Target, a DUF503 domain-containing protein from Chloroflexota (possibly one domain of it): MQVLVFKIKIRLHDSRSLKNKRQFVKSTSTVIQKKFNVSIAEVEDQDLWQLATFGISISGNSSYHLRSQIFNIVKLIEESKENISIIDSYEEILTGF

Starting binder, a nanobody numbered sequentially along the chain shown: QVQLQESGGGLVQPGGSLRLSCAASGSLDGVFDMGWYRQDPGKGRELVALIYFNGSPRYAGSVKGRFTISRDNAKNTVYLEMSSLKPEDTAVYYCNARIFSSSGRLEDFWGQGTQVTVSS

In silico complex, binder last:
Amino acid sequence: MQVLVFKIKIRLHDSRSLKNKRQFVKSTSTVIQKKFNVSIAEVEDQDLWQLATFGISISGNSSYHLRSQIFNIVKLIEESKENISIIDSYEEILTGF
Amino acid sequence: QVQLQESGGGLVQPGGSLRLSCAASGSLDGVFDMGWYRQDPGKGRELVALIYFNGSPRYAGSVKGRFTISRDNAKNTVYLEMSSLKPEDTAVYYCNARIFSSSGRLEDFWGQGTQVTVSS
């Protein structure tokens, strides 16, 4: 069994309130959960208006498929709202389970 | 380490076409995407188009329908076919690759840029 863990930090340049950020986090998380059957949560920067940090995990048996799902998730995030930037991200595949 | 070399820029009339190429040398293990950004003097770089490792493309709204990104895996080269060029497409175009390092960090690699000028 393999588990991919992925953390992605996003700046929301047009966010003007904590409400704006939380709406982005909720809608984006919901779409991703439905499309990719993954675990996703906001894991850092919960009180910041212009930063959203998602933690994502996916279990499977193929590193290629796990990475392909991350490519599609990042594409969805980058297309979900105008004027956002990825400012940091981290990926690790855990094996040996 | 990866190195990126752009080519294909130049001067073209409005409505014209250009093809940009970005040849990668070195290892692309861990590549997340490759693509093109552009920059006017005194401004930040903006996305033009990229292609993810799985082949999915992404375009800026301003270039959709006019530009096409593609990748030749045998040559480790990414192409940007630009058509129906407008004066506002005038910029320095930079090739970019985002690659996961062995430490798990996503890193950016940039070419030196190629000038595209669209002038009547």
């Amino acid at each position: 069994m393999q588990v991919l863990v992925f953390k992605i930090k996003i700046r929301l340049h047009d966010s003007r309130s904590l409400k704006n950020k939380r709406q982005f986090v909720k809608s984006t998380s919901t779409v991703i959960q439905k499309k990719f059957n993954v675990s996703i949560a906001e894991v850092e920067d919960q009180d910041l208006w212009q930063l959203a940090t998602f933690g994502i995990s996916i279990s499977g048996n193929s590193s290629y498929h796990l990475r392909s799902q991350i490519f599609n998730i990042v594409k969805l995030i980058e297309e979900s709202k105008e004027n956002i930037s990825i400012i940091d991200s981290y990926e690790e595949i855990l094996t040996g389970f | 380490q990866v190195q990126l070399q752009e080519s294909g820029g130049g001067l073209v009339q409005p409505g014209g076409s250009l093809r940009l190429s970005c040849a990668a040398s070195g290892s692309l293990d861990g590549v997340f995407d490759m693509g093109w950004y552009r920059q006017d003097p005194g401004k930040g770089r903006e996305l033009v188009a990229l292609i993810y490792f799985n082949g999915s493309p992404r375009y800026a709204g301003s270039v959709k329908g006019r530009f096409t990104i593609s990748r030749d895996n045998a040559k480790n080269t990414v192409y940007l076919e630009m058509s129906s060029l407008k004066p506002e497409d005038t910029a320095v175009y930079y090739c970019n690759a985002r690659i996961f390092s062995s430490s798990g960090r996503l890193e950016d690699f940039w070419g030196q840029g190629t000038q595209v000028t669209v002038s009547s």

Both the structures and the changes in binding described here were computed: a structure prediction model's confidence in the interface stood in for any laboratory measurement.

### Mutant 1: Ser103 to Ile

In the first mutant, Ser103 in the binder's CDR3 became Ile, and predicted binding was unchanged. The starting binder remained the template, meaning the best design so far. The mutation replaced a small polar side chain with a larger, greasy one. The model could not place either version reliably on the target, so there were no contacts to explain the result.

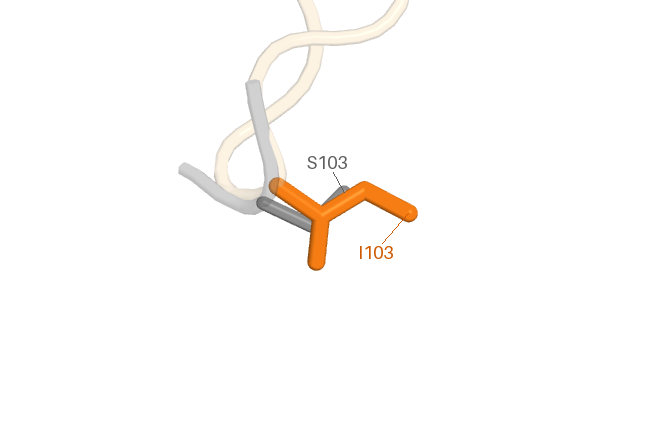
Close-up of Ser103 to Ile, with the old side chain in gray and the new one in orange; target residues are shown in blue in these views, but none is close enough to be drawn here. Throughout, dashed lines are the polar contacts of just the one model drawn; the text counts only contacts that most of the models share.

### Mutant 2: Tyr52 to Phe

Tyr52, in CDR2, was changed to Phe, and the mutation was predicted to weaken binding. The template was kept. Phe retains the aromatic ring but lacks the hydroxyl, so the loss may reflect a missing polar group. That is only an inference from chemistry, because neither version had a dependable pose.

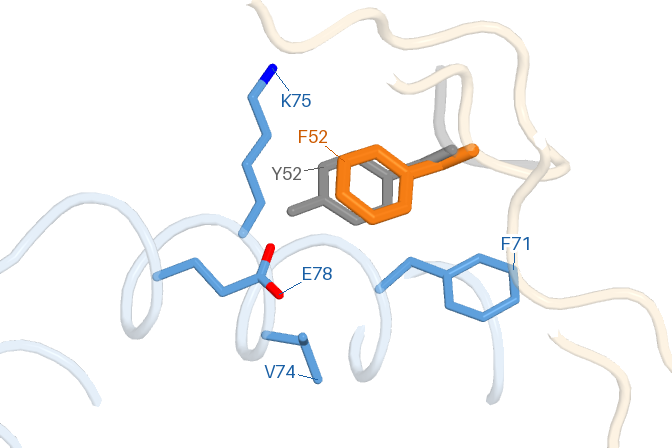
Close-up of Tyr52 to Phe, with target residues Phe71, Val74, Lys75 and Glu78.

### Mutant 3: Asn54 to Tyr and Leu106 to Tyr

This mutant carried two mutations, Asn54 to Tyr in CDR2 and Leu106 to Tyr in CDR3. Predicted affinity was lower than the template's, and the pair was dropped. Both brought in a bulky aromatic side chain, one in place of a small polar residue and the other in place of an aliphatic one. Because they were made together and no pose was reliable, the loss cannot be assigned to either.

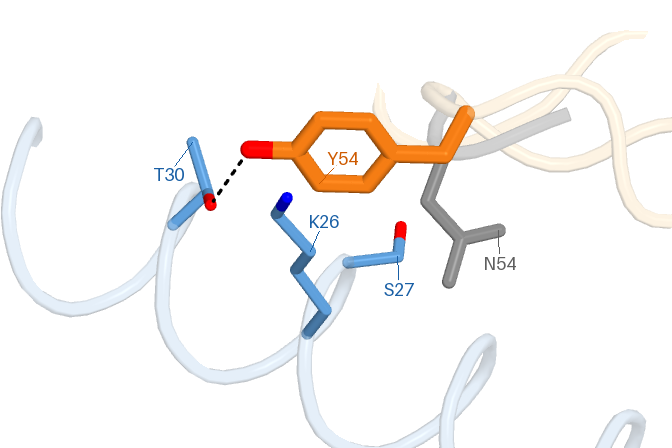
Close-up of Asn54 to Tyr, with the old binder laid onto the new pose and target residues Lys26, Ser27 and Thr30.

### Mutant 4: Pro57 to Ala

Pro57 lies in CDR2, and here it became Ala. Predicted affinity stayed level, so the template did not change. Ala removes proline's rigid ring and usually allows the backbone more freedom, yet that made no visible difference. With no trustworthy placement on the target, the role of this residue stayed unclear.

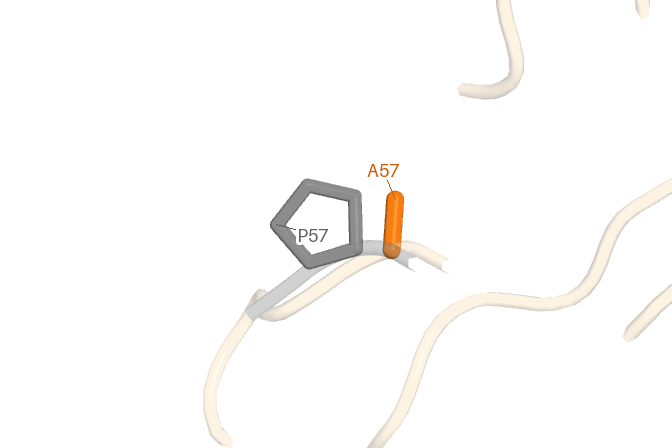
Close-up of Pro57 to Ala, with no target residue close enough to be drawn.

### Mutant 5: Phe53 to His

At Phe53, also in CDR2, the mutation was to His. Predicted binding held steady, and the template was retained. His is still a flat ring but is smaller and more polar than Phe. The result hints that this position did not depend on a fully greasy ring, though no confident contacts were available to support that reading.

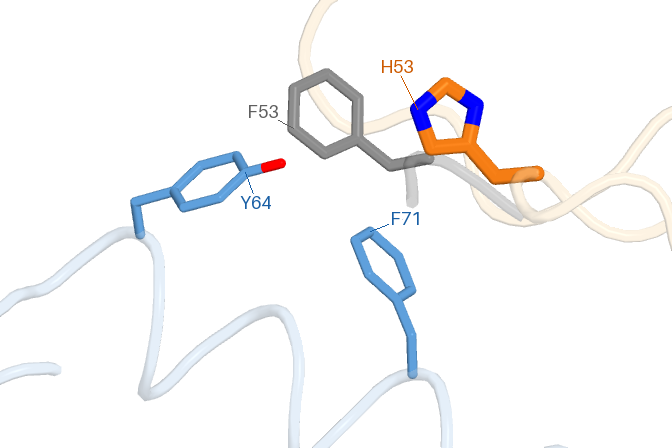
Close-up of Phe53 to His, with target residues Tyr64 and Phe71.

### Mutant 6: Phe32 to His and Pro57 to Glu

Two mutations were combined: Phe32 to His in CDR1 and Pro57 to Glu in CDR2. Together they were predicted to weaken binding, and the template stood. One made an aromatic residue more polar, while the other added a negative charge. Pro57 had tolerated Ala, but that says little about Glu, so the source of the loss remained open. The model again gave no reliable pose.

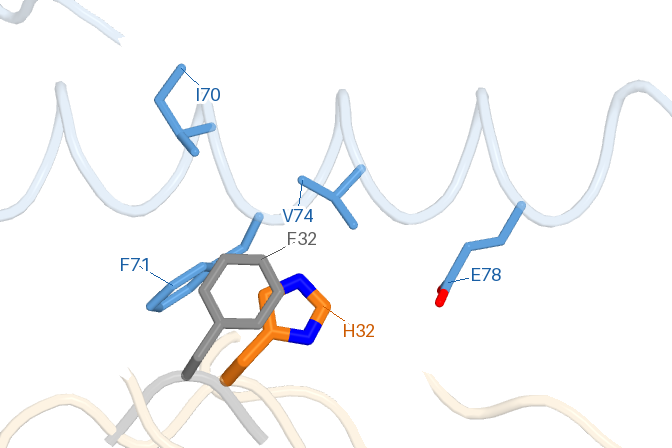
Close-up of Phe32 to His, with target residues Ile70, Phe71, Val74 and Glu78.

### Mutant 7: Arg105 to Leu

Arg105 in CDR3 was replaced by Leu, and predicted affinity fell. The template was unchanged. Leu cannot supply arginine's positive charge, which could matter beside a target strand that includes Asp88, Glu91 and Glu92. This was an inference, since no settled contact could be read for either side chain.

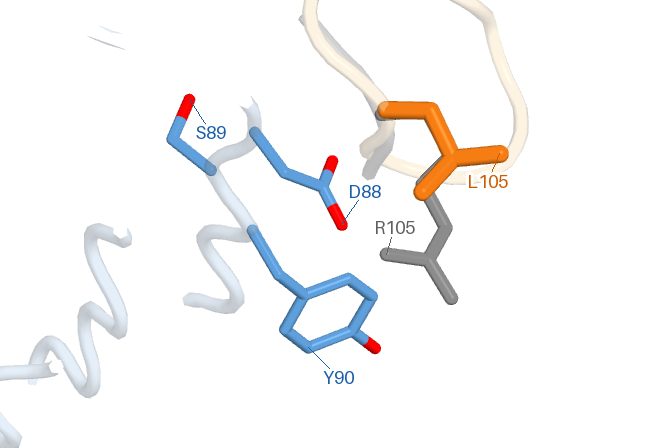
Close-up of Arg105 to Leu, with target residues Asp88, Ser89 and Tyr90.

### Mutant 8: Arg58 to Glu

The next mutation reversed a charge: Arg58, in CDR2, became Glu. Predicted binding was reduced, so the template carried on. The target's Glu78 and Glu79 are both negative, and a binder Glu facing them would probably be repelled where Arg could be attracted. The poses were too uncertain to confirm this.

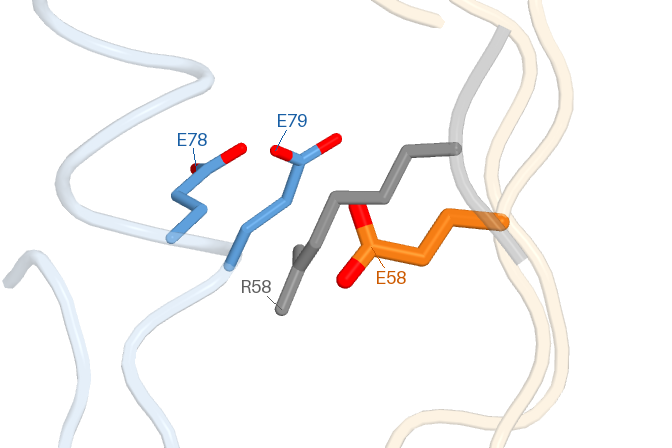
Close-up of Arg58 to Glu, with target residues Glu78 and Glu79.

### Mutant 9: Phe100 to Glu

Phe100, in CDR3, was changed to Glu. The mutant was predicted to bind less strongly than the template, which stayed in place. The mutation exchanged a large aromatic side chain for a charged one, which would be a poor substitute if Phe100 met a greasy surface. Without a dependable pose, that remained a supposition.

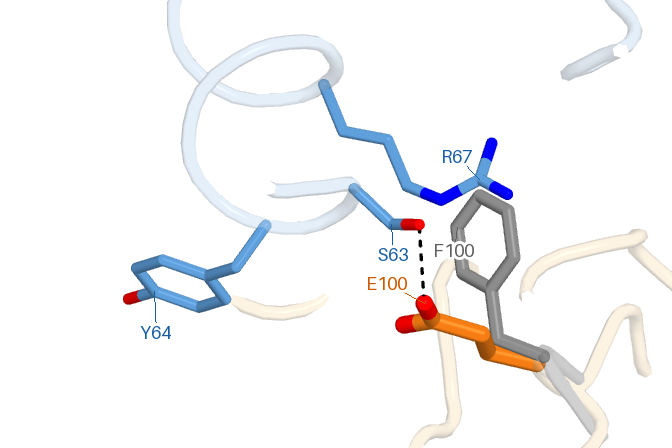
Close-up of Phe100 to Glu, with the old binder laid onto the new pose and target residues Ser63, Tyr64 and Arg67.

### Mutant 10: Tyr52 to Gln

Tyr52 was mutated again, this time to Gln, and predicted affinity dropped. The template was kept. Gln is polar but has no aromatic ring, whereas Phe had kept the ring and lost the hydroxyl. Since both were predicted to be worse, Tyr's combination of ring and polar group may be what counted. No firm contacts were available to test the idea.

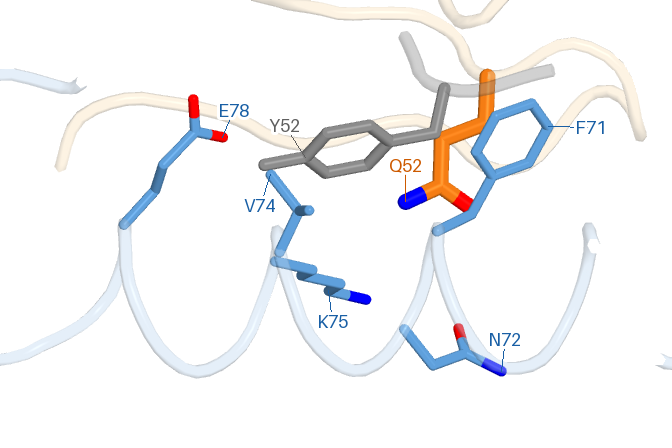
Close-up of Tyr52 to Gln, with target residues Phe71, Asn72, Val74, Lys75 and Glu78.

### Mutant 11: Ser56 to Gly

Ser56, in CDR2, became Gly. The mutation was predicted to strengthen binding, and this mutant became the new template. Gly56 itself made no lasting contact with the target, so the contacts do not explain the gain. Glycine's greater backbone freedom may have helped the loop settle, but that is a guess. The contacts in the new template could now be read.

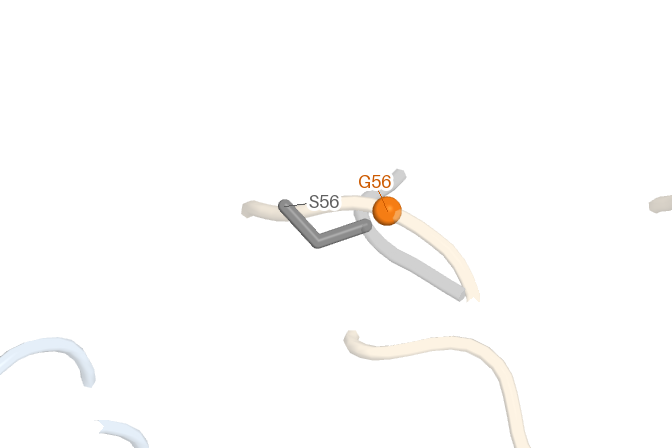
Close-up of Ser56 to Gly, with the old binder laid onto the new pose and no target residue close enough to be drawn.

### Mutant 12: Ser103 to Arg

In CDR3, Ser103 was changed to Arg. Predicted binding was improved, and the mutant took over as the template. Ser103 had only grazed the target's Tyr90 and Glu91. Arg103 lay against Tyr90, and its backbone formed a hydrogen bond with the backbone of Glu91. Nearby, the binder's Leu106 came to rest on the target's Ile86. Arginine's longer side chain probably gave Tyr90 more to pack against. Ile at this position had made no difference, but in a template without a reliable pose.

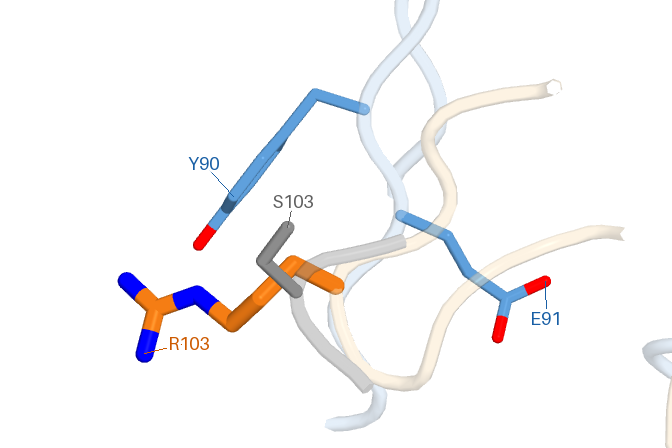
Close-up of Ser103 to Arg, with target residues Tyr90 and Glu91.

### Mutant 13: Tyr52 to Gln

Tyr52 to Gln was tried once more, now in the new template. Predicted affinity fell sharply, and the mutation was not carried forward. In the template, Tyr52 packed on the target's Lys75 and formed a hydrogen bond to Glu78. With Gln52 the model lost its reliable pose. Gln is polar, but it has no ring to cover Lys75, which probably contributed to the loss.

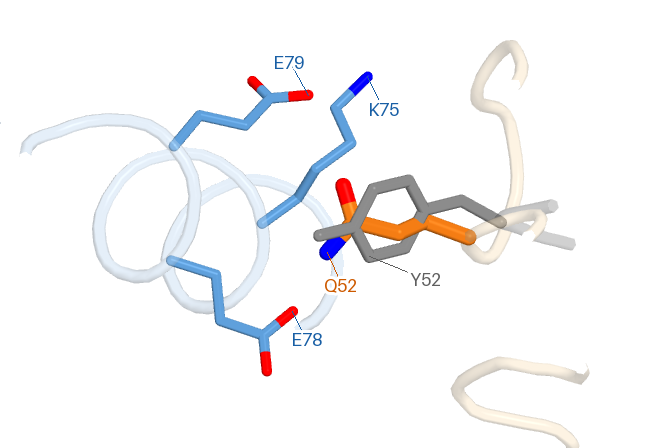
Close-up of Tyr52 to Gln, with the mutant laid onto the earlier design's pose and target residues Lys75, Glu78 and Glu79.

### Mutant 14: Phe100 to Met

Phe100 became Met, and the mutant was predicted to bind far more weakly, leaving the template as it was. Phe100 had packed on the target's Phe6 and Phe71, while Met100 sat against Glu91 instead. Gly104 gained a backbone-to-backbone hydrogen bond with Glu91. However, Phe32 lost its packing on Lys75, Arg58 its salt bridge with Glu78, and Arg103 its packing on Tyr90. Met is greasy but not aromatic, so it may have been a poorer partner for the two target Phe rings.

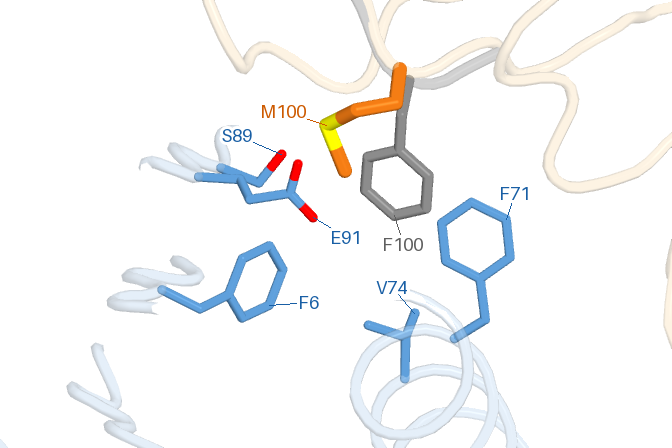
Close-up of Phe100 to Met, with target residues Phe6, Phe71, Val74, Ser89 and Glu91.

### Mutant 15: Phe100 to Gly and Leu106 to Val

Two CDR3 mutations were made together, Phe100 to Gly and Leu106 to Val. Predicted binding was greatly reduced, and the template remained. Phe100 had covered the target's Phe6 and Phe71. Leu106 had packed on Ile86, and its backbone had hydrogen-bonded to Ser89. No reliable pose survived. Both mutations trimmed greasy side chains, and their separate effects cannot be told apart.

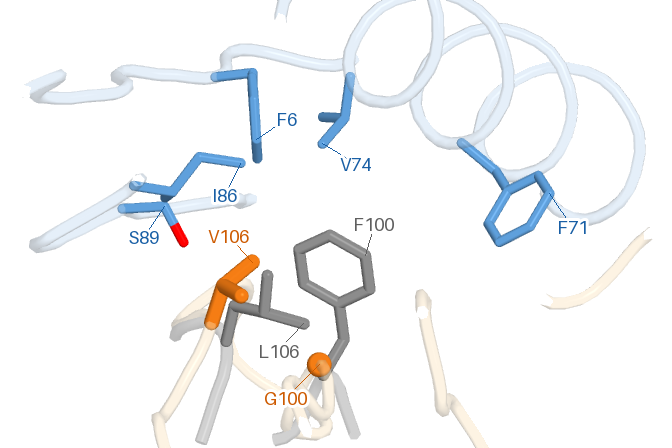
Close-up of Leu106 to Val and Phe100 to Gly, with target residues Phe6, Phe71, Val74, Ile86 and Ser89.

### Mutant 16: Gly104 to Ser

Gly104, in CDR3, was changed to Ser, and the mutation was predicted to weaken binding severely. The template was retained. Gly104 had used its backbone to hydrogen-bond to the target's Ser89, and no dependable pose remained with Ser104. The change is small, but there may have been little room for any side chain here.

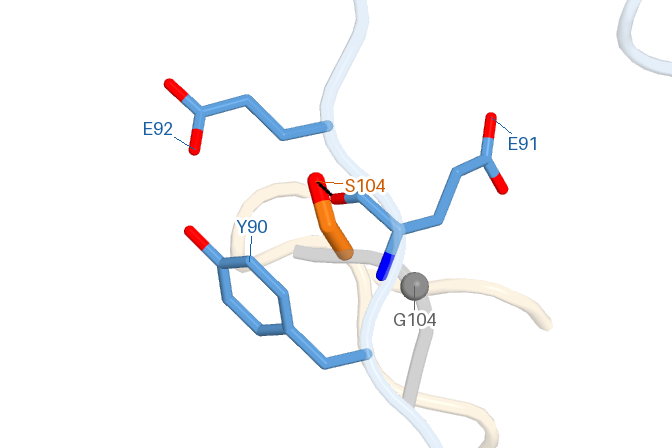
Close-up of Gly104 to Ser, with target residues Tyr90, Glu91 and Glu92.

### Mutant 17: Gly30 to Arg

In CDR1, Gly30 became Arg. Predicted affinity was much higher, and this mutant became the template. Gly30 had made only slight contact with the target's Phe71. Arg30 formed a salt bridge with Glu91 and packed on Arg67, despite the like charges there. Phe53 and Asn54 both gained packing on Phe71, and Asn54 also hydrogen-bonded to Asn72. In exchange, Arg58 lost a hydrogen bond to the backbone of Glu78, and Phe100 lost its packing on Phe71. The new attraction to Glu91 probably outweighed the repulsion from Arg67.

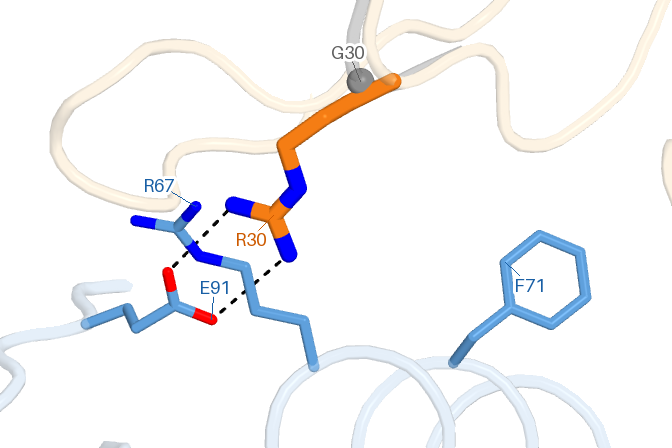
Close-up of Gly30 to Arg, with target residues Arg67, Phe71 and Glu91.

### Mutant 18: Arg98 to Lys

Arg98, in CDR3, was changed to Lys, and predicted affinity was far lower, so the template held. Arg98 had formed a salt bridge with the target's Glu78, which Lys98 scarcely reached. Other contacts vanished too: Asn54's hydrogen bond to Asn72, Arg58's salt bridge with Glu78 and Phe100's packing on Val74. Gly104 gained a backbone-to-backbone hydrogen bond with Glu91. Lys has the same charge but is shorter, so positive charge alone was apparently not enough.

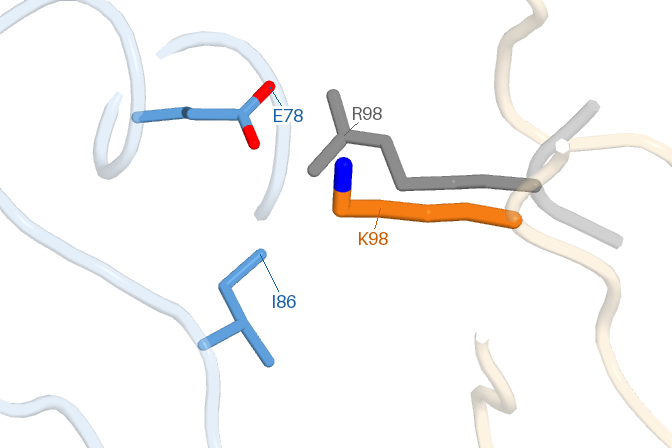
Close-up of Arg98 to Lys, with target residues Glu78 and Ile86.

### Mutant 19: Phe53 to Asn and Asn54 to Asp

Neighbouring CDR2 residues changed together, Phe53 to Asn and Asn54 to Asp. Predicted affinity rose, and the pair was carried forward. Asn53 still packed on the target's Phe71, as Phe53 had. Asn54 had packed on Phe71 and hydrogen-bonded to Asn72, whereas Asp54 packed on Phe71 and Lys75 and formed a salt bridge with Lys75. That attraction between opposite charges is a likely contributor, but the two mutations were never separated.

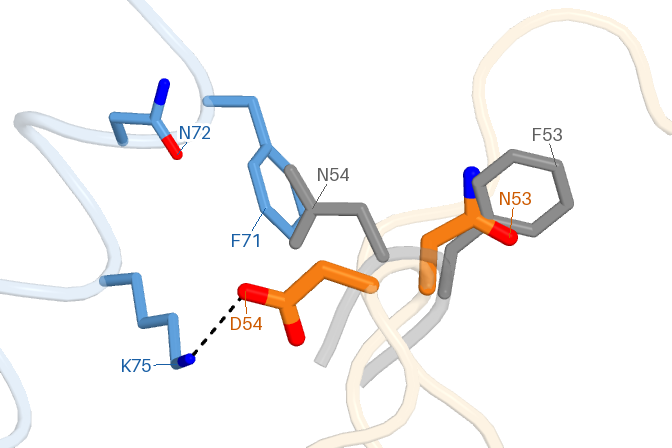
Close-up of Asn54 to Asp and Phe53 to Asn, with target residues Phe71, Asn72 and Lys75.

### The final design

The last mutant was the best design overall, with predicted binding far stronger than the starting binder's and a confidently modelled interface. It carries Gly30 to Arg, Phe53 to Asn, Asn54 to Asp, Ser56 to Gly and Ser103 to Arg: QVQLQESGGGLVQPGGSLRLSCAASGSLDRVFDMGWYRQDPGKGRELVALIYNDGGPRYAGSVKGRFTISRDNAKNTVYLEMSSLKPEDTAVYYCNARIFSSRGRLEDFWGQGTQVTVSS

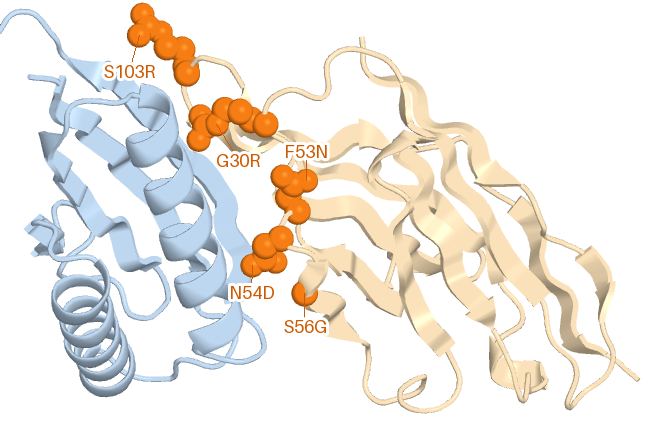
The whole final complex, with the target in pale blue, the binder in pale orange and the side chains that differ from the start as orange spheres.

### What this target wants from a binder

The predictions favor positive binder side chains facing the target's acidic residues. In the final model, Arg58 and Arg98 both form salt bridges with Glu78, Arg30 with Glu91 and Arg105 with Asp88. Losing the charge at 105, reversing it at 58 or shortening the side chain at 98 was predicted to weaken binding. Arg103 serves differently, by packing on Tyr90.

Position 52 favors Tyr, which packs on Lys75 and hydrogen-bonds to Glu78; neither Phe nor Gln replaced it. Position 100 favors Phe, which rests on Val74 in the final model. Glu and Met were both predicted to be worse there, as was Gly when paired with a change at 106. Phe32 covers Phe71, Val74 and Lys75, but it was altered only alongside Pro57, so its own importance is less certain.

Position 104 favors Gly, whose backbone hydrogen-bonds to Ser89. Leu106 makes a similar backbone bond, though its side chain was tested only in pairs. Gly56 helped for reasons the contacts do not show.

Position 53 looks tolerant, since His made no difference and Asn was part of a favorable pair. At 54, Asp suits nearby Lys75, with the same caution about pairing.

What to avoid, on these predictions, is negative charge facing Glu78, where the binder's own Asp33 already sits close by, as well as loss of the aromatic residues at 52 and 100, and a side chain at 104.